Q: The target is a DUF6884 domain-containing protein from Pontibacter, possibly just one domain of it, and the binder is a nanobody.

Target sequence: MAIVYLISCVSVKKASKAAAADLYISSWFKKARAYTEKRADAWFILSAQYGLVRPDALIEPYEKTLNAMRKKERLEWADNVMKSILSNTTVGDHVVFLAGARYREFLAGRLSQLGYTVEAPLANMGIGEQLSWLGENKK

Starting nanobody: QVQLVESGGGLVRTGGSLRLSCAASGSIGPNTVIKWYRQAPGLQREWIATIVDEKYPYYASSVEGRFTGSRENEETVYLYLNNLEPEDTAVYYCEVFVLPTRRTYWGQGTQVTVSS

Modelled complex:
């Protein structure tokens, strides 16, 4: 049983191709990555463009965000991401979302119904609260 | 405690069909998640399907539209393989995850061979 983190970030990206873990340059993402790398057995990026992305995968920068998608598009995105999660994880794994509501809304419930333990510790927090929570001594 | 036995594999020509079964030695109950995997010689195991009930079936893109999983009863599940191709040649495994106990059971596999 593994602990798997799923991170999404809609912030400014590098101008050119990079490993997914290095593509996002915001303070928020750097803190979320650091928090995750100390605690996760595996972690992935939730990309509006590429779906579920391994941290070491080389990807191009993109502007697409779920926040700008219609519901039908978000459902289609979620269906594809679910296939990737099932391919890369084991049922019963513990999934932690460091991701916004639009990225979680069609994944969290489906994962729970399939036997995953799911949590979203940043839910209902503003950006300042999230940054404070991501501090190393947060427990 | 629970043993799973896959069966229904065999030799079939391209375009053919098979029905795989996964039979439990006792009741596995309704609160289970069924997964199917396959493994060709020298390759890593590949996830191909996850089924709870008809409400949330998931299939890998390589088999979607050709393979269908179903639950027959509390002891037996099926995987229907249609329009088989040589690339589908592998040992097929079922995995049962029991939600209340969080226990996992595996079968020993059944060989599927698709000739051209």

Where do they meet?

A: The site spans the target's helical residues Met82, Leu86 and Leu114 and its loop residues Val91, Gly92 and Gly115. The nanobody covers it with its three CDR loops and framework Trp47, while its Glu64 forms a salt bridge with target Lys83. Numbering runs sequentially along each chain, not by an antibody scheme. All structures and binding changes here are computed predictions, not observations.

Q: Each step alters the best design so far. What does Glu95Asp in CDR3 do?

A: It is predicted to be helpful and is kept. Glu95 only grazes target Thr90, and the shorter Asp makes no lasting contact, so the contacts don't explain the gain.

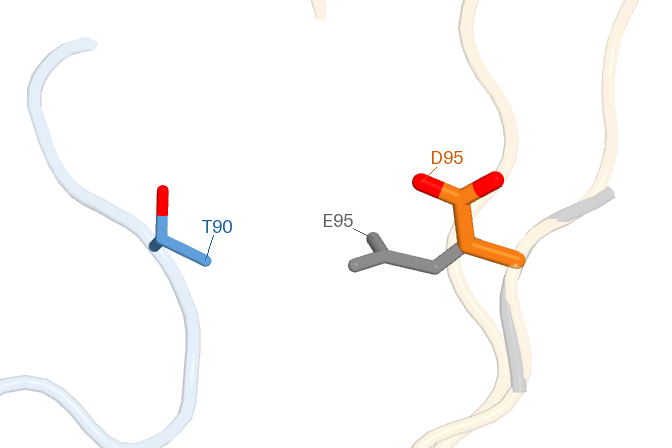
Glu95Asp near target Thr90, with the old side chain gray, the new one orange and the target's residues blue. Each close-up shows one of several predicted models, with close polar atoms joined by dashes; the text goes by what most predictions agree on, which may be fewer bonds.

Q: And Arg102Tyr, also in CDR3?

A: Predicted binding is greatly reduced. Arg102 hydrogen-bonds to the backbone of target Gly92 and Gly115; with Tyr, no reliable complex emerges. A rigid ring probably cannot replace arginine's long reach and multiple donors.

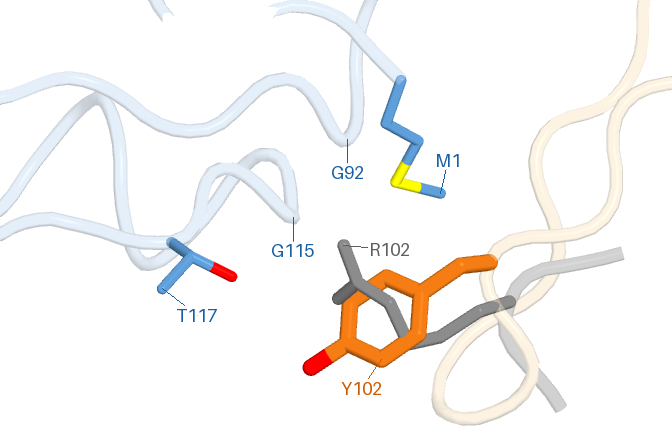
Arg102Tyr overlaid on the earlier pose, with target Met1, Gly92, Gly115 and Thr117.

Q: What about Thr50Ser in CDR2 with Leu99Phe in CDR3?

A: The pair is predicted to be very harmful. Ser50 still rests on target Leu86, as Thr did. Leu99 brushes target Gln113, Leu114 and Gly115, whereas Phe settles against Gly115. These small shifts don't account for the loss.

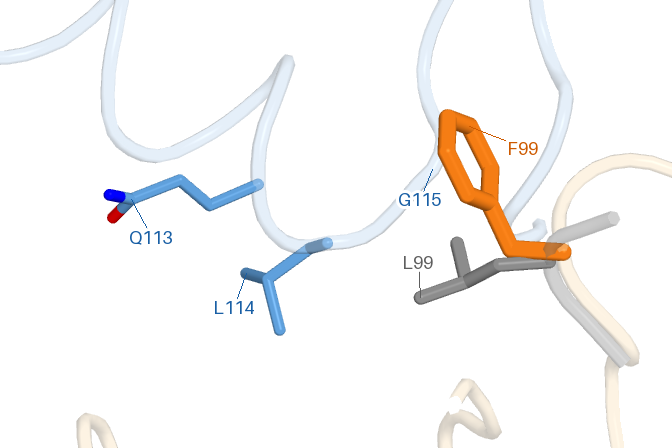
Leu99Phe beside target Gln113, Leu114 and Gly115.

Q: How do Val33Thr in CDR1 and Val52Leu in CDR2 fare?

A: Predicted affinity is higher, and both carry forward. Thr33 keeps valine's packing on target Val91 and Leu114 and adds a hydrogen bond to the Leu114 backbone. Leu52 touches that leucine more lightly than Val did, while binder Thr50 now packs against it. The new bond is a plausible cause, though neither swap is tested alone.

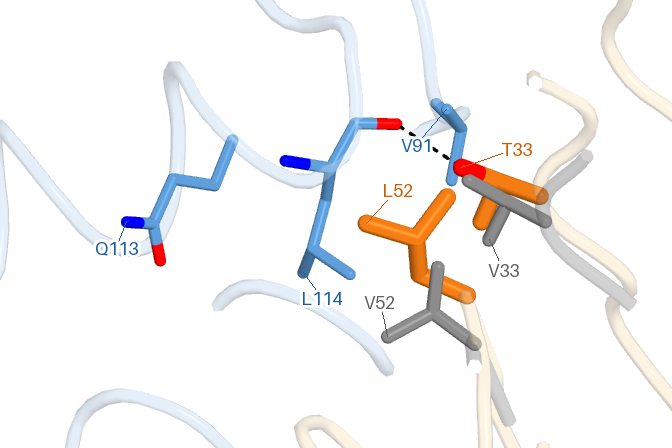
Val33Thr and Val52Leu with target Val91, Gln113 and Leu114.

Q: Next are Tyr56Arg and Tyr58Val, both in CDR2.

A: This variant is predicted to bind far worse, and its placement is uncertain. Tyr56 only skims target Gln113, but Tyr58 covers target Met82, Leu86 and Leu114. Valine may be too small for that hydrophobic patch, though Arg56 could contribute.

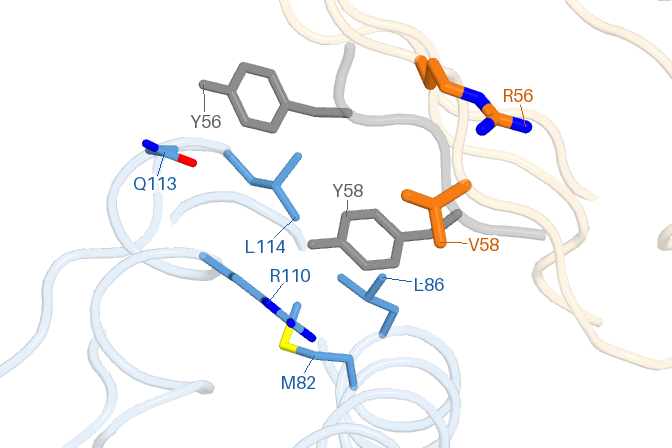
Tyr58Val and Tyr56Arg overlaid on the earlier pose, with target Met82, Leu86, Arg110, Gln113 and Leu114.

Q: What does Tyr56Leu do alone?

A: Predicted binding is essentially unchanged, so Tyr stays. Leu packs against target Gln113 and Leu114, more contact than Tyr makes, yet gains nothing. The ring seems dispensable here.

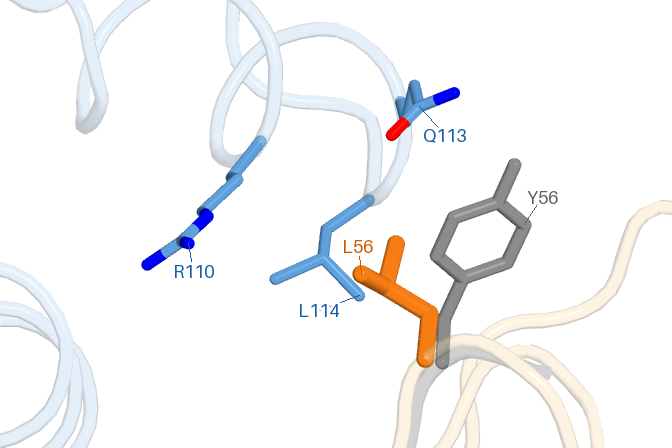
Tyr56Leu near target Arg110, Gln113 and Leu114.

Q: And Tyr56Asp, Tyr58Phe and Tyr59Val in CDR2, with Phe97Asp in CDR3?

A: Together they are predicted to impair binding severely, leaving no dependable pose. Tyr56 and Tyr59 are marginal contacts, while Tyr58 covers the hydrophobic patch and Phe97 lies on target Val91, Gly92 and Gly115. Burying a charge at 97 could be costly, but no swap is isolated.

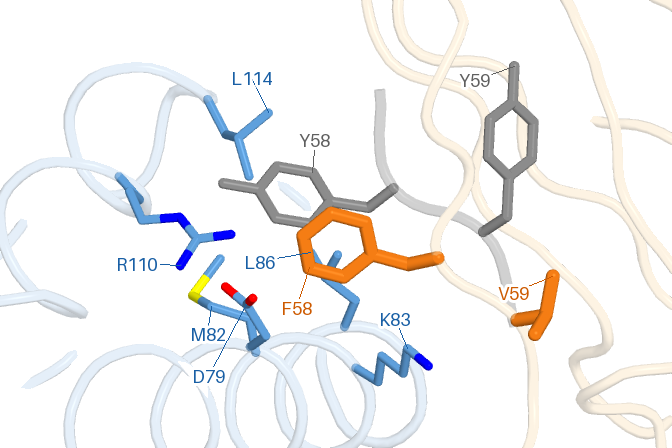
Tyr58Phe and Tyr59Val with target Asp79, Met82, Lys83, Leu86, Arg110 and Leu114.

Q: What about Tyr58Asp by itself?

A: Predicted affinity is far lower, and no convincing complex forms. The likely reason is that a short, charged side chain replaces the ring over target Met82, Leu86 and Leu114, which offer it no charge partner.

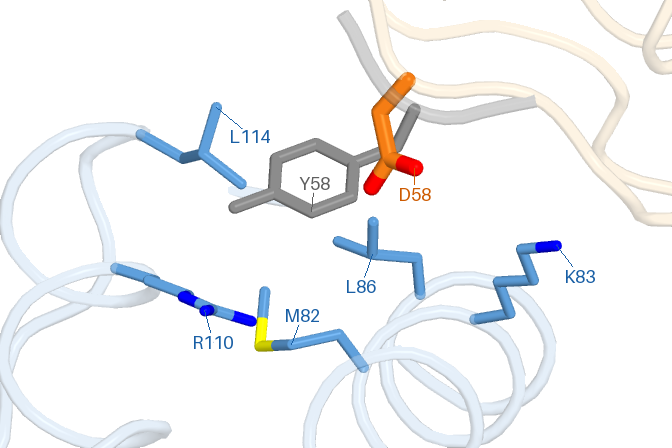
Tyr58Asp overlaid on the earlier pose, with target Met82, Lys83, Leu86, Arg110 and Leu114.

Q: How about Leu52Phe, Tyr56Leu, Phe97Leu and Arg102Tyr?

A: Predicted binding is sharply reduced, with no trustworthy pose. Arg102, which in the best design so far also hydrogen-bonds to target Thr117, again becomes Tyr. That may suffice, obscuring the effects of the smaller side chain at 97 and the other swaps.

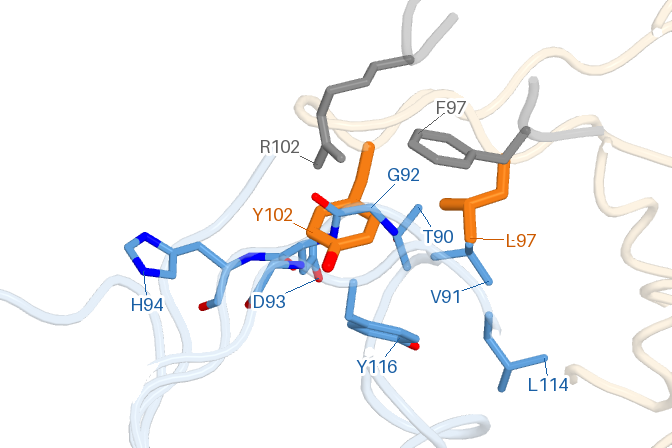
Arg102Tyr and Phe97Leu overlaid on the earlier pose, with target residues including Val91, Gly92, Leu114 and Thr117.

Q: What happens with Lys35Thr in CDR1 and Phe97Tyr?

A: They are predicted to be highly harmful, and the binder cannot be placed reliably. Lys35 lightly touches target Thr89 and Thr90, and Phe97 rests against target Val91. Shortening the lysine or adding a hydroxyl in a snug spot could be responsible.

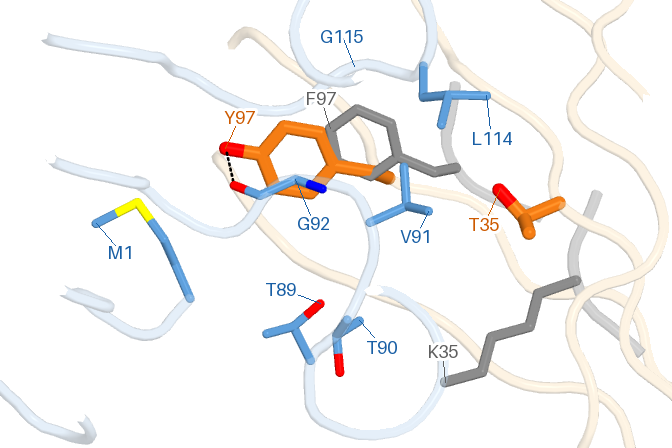
Phe97Tyr and Lys35Thr with target residues including Thr89, Thr90, Val91, Gly92 and Gly115.

Q: And Leu52His, Tyr56Leu, Tyr58Val and Phe97Gln?

A: The design is predicted to bind much worse, with no clear pose. Positions 52 and 56 are peripheral, so losing the rings over target Leu86 and Val91 is the likelier explanation.

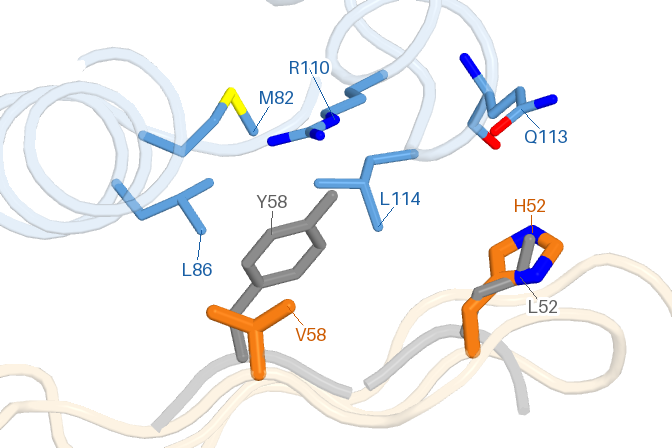
Tyr58Val and Leu52His overlaid on the earlier pose, with target Met82, Leu86, Arg110, Gln113 and Leu114.

Q: What do Tyr59Pro and Leu99Tyr do?

A: Predicted affinity is much lower, and the pose is unresolved. The originals merely graze target Lys83 and Gly115, respectively, so lost contacts explain little. Proline might distort the binder's backbone, or a ring might fit poorly at 99.

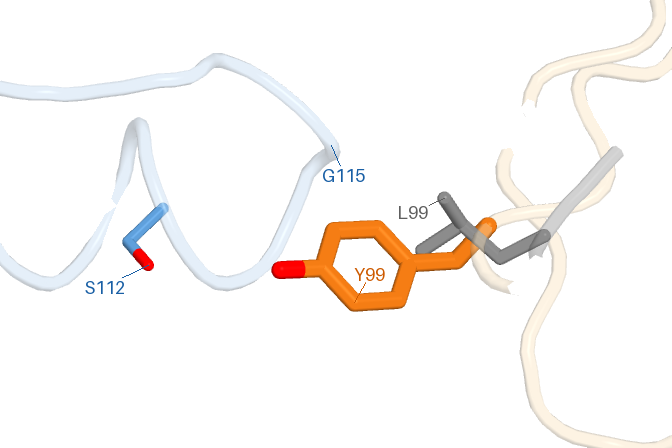
Leu99Tyr near target Ser112 and Gly115.

Q: Then Leu52Val, Tyr56Ser, Tyr58Ile and Phe97His?

A: These are predicted to impair binding greatly, with no credible pose. Val52 restores the starting residue. Ile58 may cover the hydrophobic patch less well than Tyr, and His97 brings polarity against target Val91, but their effects cannot be separated.

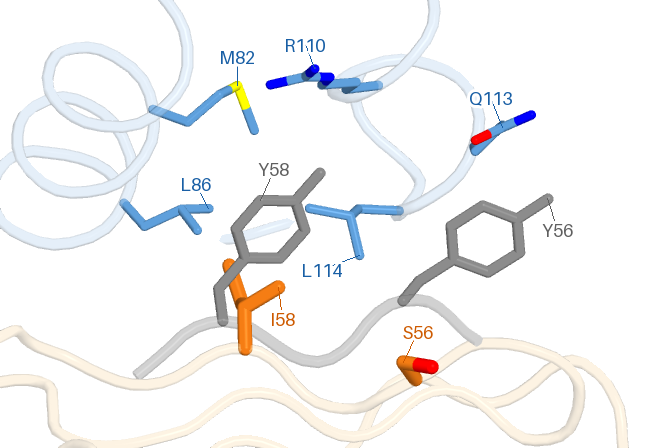
Tyr58Ile and Tyr56Ser overlaid on the earlier pose, with target Met82, Leu86, Arg110, Gln113 and Leu114.

Q: What about Thr50Tyr with Phe97Thr?

A: Predicted binding is heavily reduced, and no firm pose remains. Thr50 sits against target Leu86 and Leu114, where Tyr may be too bulky, while Thr97 may leave a gap over target Val91.

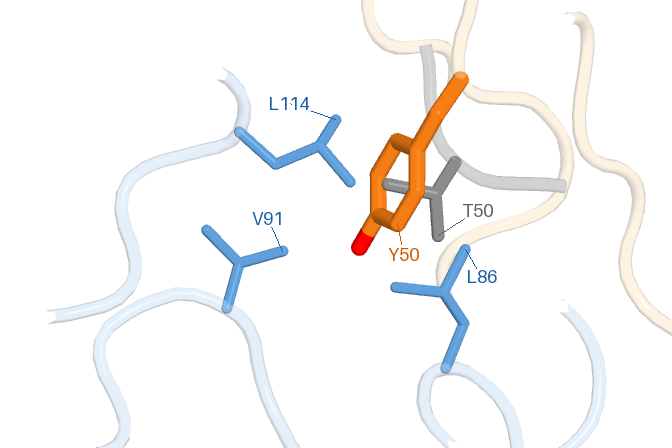
Thr50Tyr with target Leu86, Val91 and Leu114.

Q: And Thr50Ser, Tyr56His, Phe97Tyr and Arg102Tyr?

A: The set is predicted to be very harmful, again without a reliable complex. Giving up Arg102's hydrogen bonds to target Gly92, Gly115 and Thr117 could be enough, so little is learned about the other swaps.

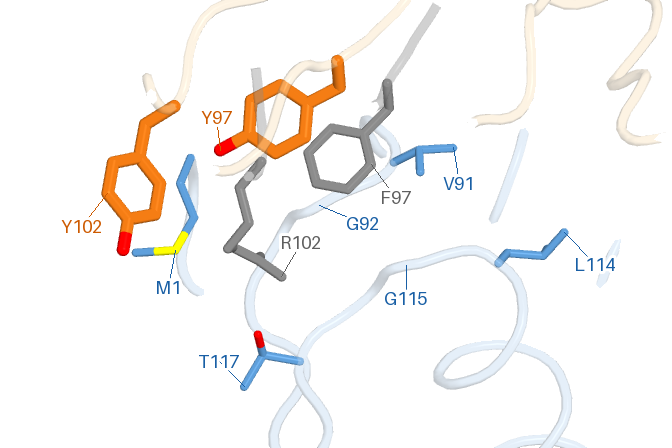
Arg102Tyr and Phe97Tyr overlaid on the earlier pose, with target residues including Val91, Gly92, Gly115 and Thr117.

Q: How do Pro57Gln in CDR2 and Phe97Trp, Leu99Arg and Thr104Asn in CDR3 fare?

A: They are predicted to improve binding, and all are kept. Trp97 retains Phe's contacts and also reaches target Met1. Where Leu99 and Thr104 offered little or no contact, Arg99 hydrogen-bonds to the backbone of target Gln113, and Asn104 to that of target Val91. Position 57 still makes no steady contact.

Elsewhere, binder Lys35 now packs on target Val91 and binder Tyr56 on target Arg110, while Arg102 loses its backbone bonds but keeps the one to target Thr117. The broader ring and new donors plausibly outweigh that loss, though no single swap can be credited.

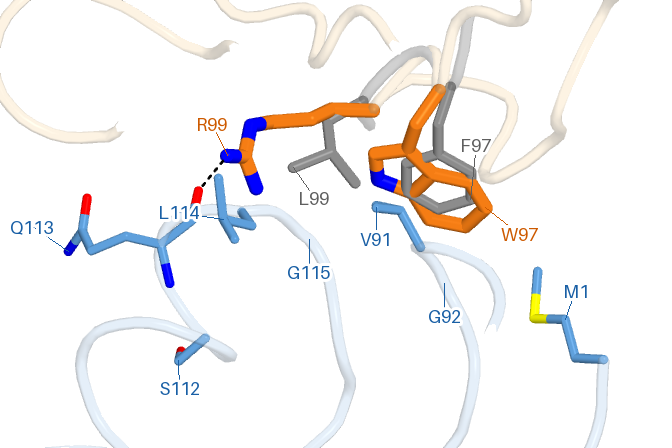
Phe97Trp and Leu99Arg with target residues including Met1, Val91, Gly92, Gln113 and Gly115.

Q: What does Tyr58Phe do alone?

A: It is predicted to be harmless but no real gain, so Tyr stays. Phe covers the same target Met82, Leu86 and Leu114 and adds Arg110, while binder Lys35 loses its packing on target Val91. The ring appears to matter more than its hydroxyl.

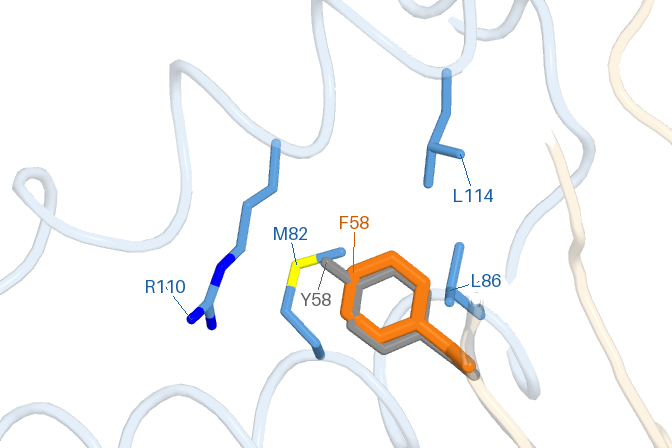
Tyr58Phe with target Met82, Leu86, Arg110 and Leu114.

Q: Which design is best overall?

A: The one carrying Val33Thr, Val52Leu, Pro57Gln, Glu95Asp, Phe97Trp, Leu99Arg and Thr104Asn. It is predicted to bind far better than the start, with a confidently modelled interface.

Final nanobody: QVQLVESGGGLVRTGGSLRLSCAASGSIGPNTTIKWYRQAPGLQREWIATILDEKYQYYASSVEGRFTGSRENEETVYLYLNNLEPEDTAVYYCDVWVRPTRRNYWGQGTQVTVSS

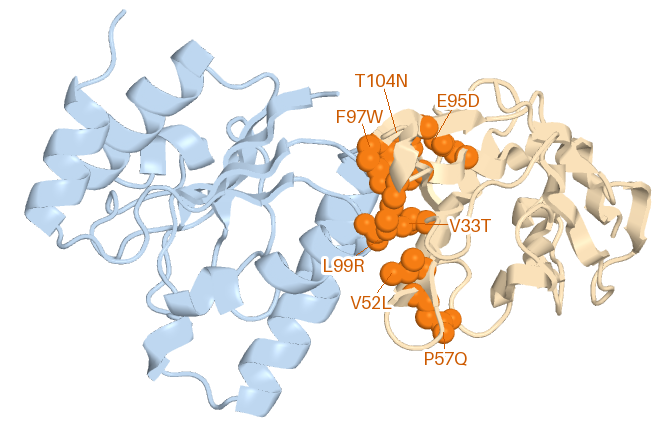
The final complex, with the target pale blue, the binder pale orange and the side chains that differ from the start as orange spheres.

Q: What does this target want from a binder?

A: The predictions favor aromatic cover for its hydrophobic surface: Tyr or Phe at binder position 58, over target Met82, Leu86 and Leu114, and Trp or Phe at 97, over target Val91. Around these, they favor hydrogen-bond donors to the target's exposed backbone, as with Thr33, Arg99 and Asn104, although each arrives with other swaps. They also favor keeping Arg102 and shortening Glu95 to Asp. Binder Trp47 and Glu64 hold the region around target Lys83 but are never varied, and position 56 tolerates Leu.

The clearest things to avoid are Asp at 58 and Tyr at 102. Smaller or more polar residues at 97, Val or Ile at 58, rings at 99 and changes to Thr50 also accompany large predicted losses, but only in combinations, so those warnings are less certain.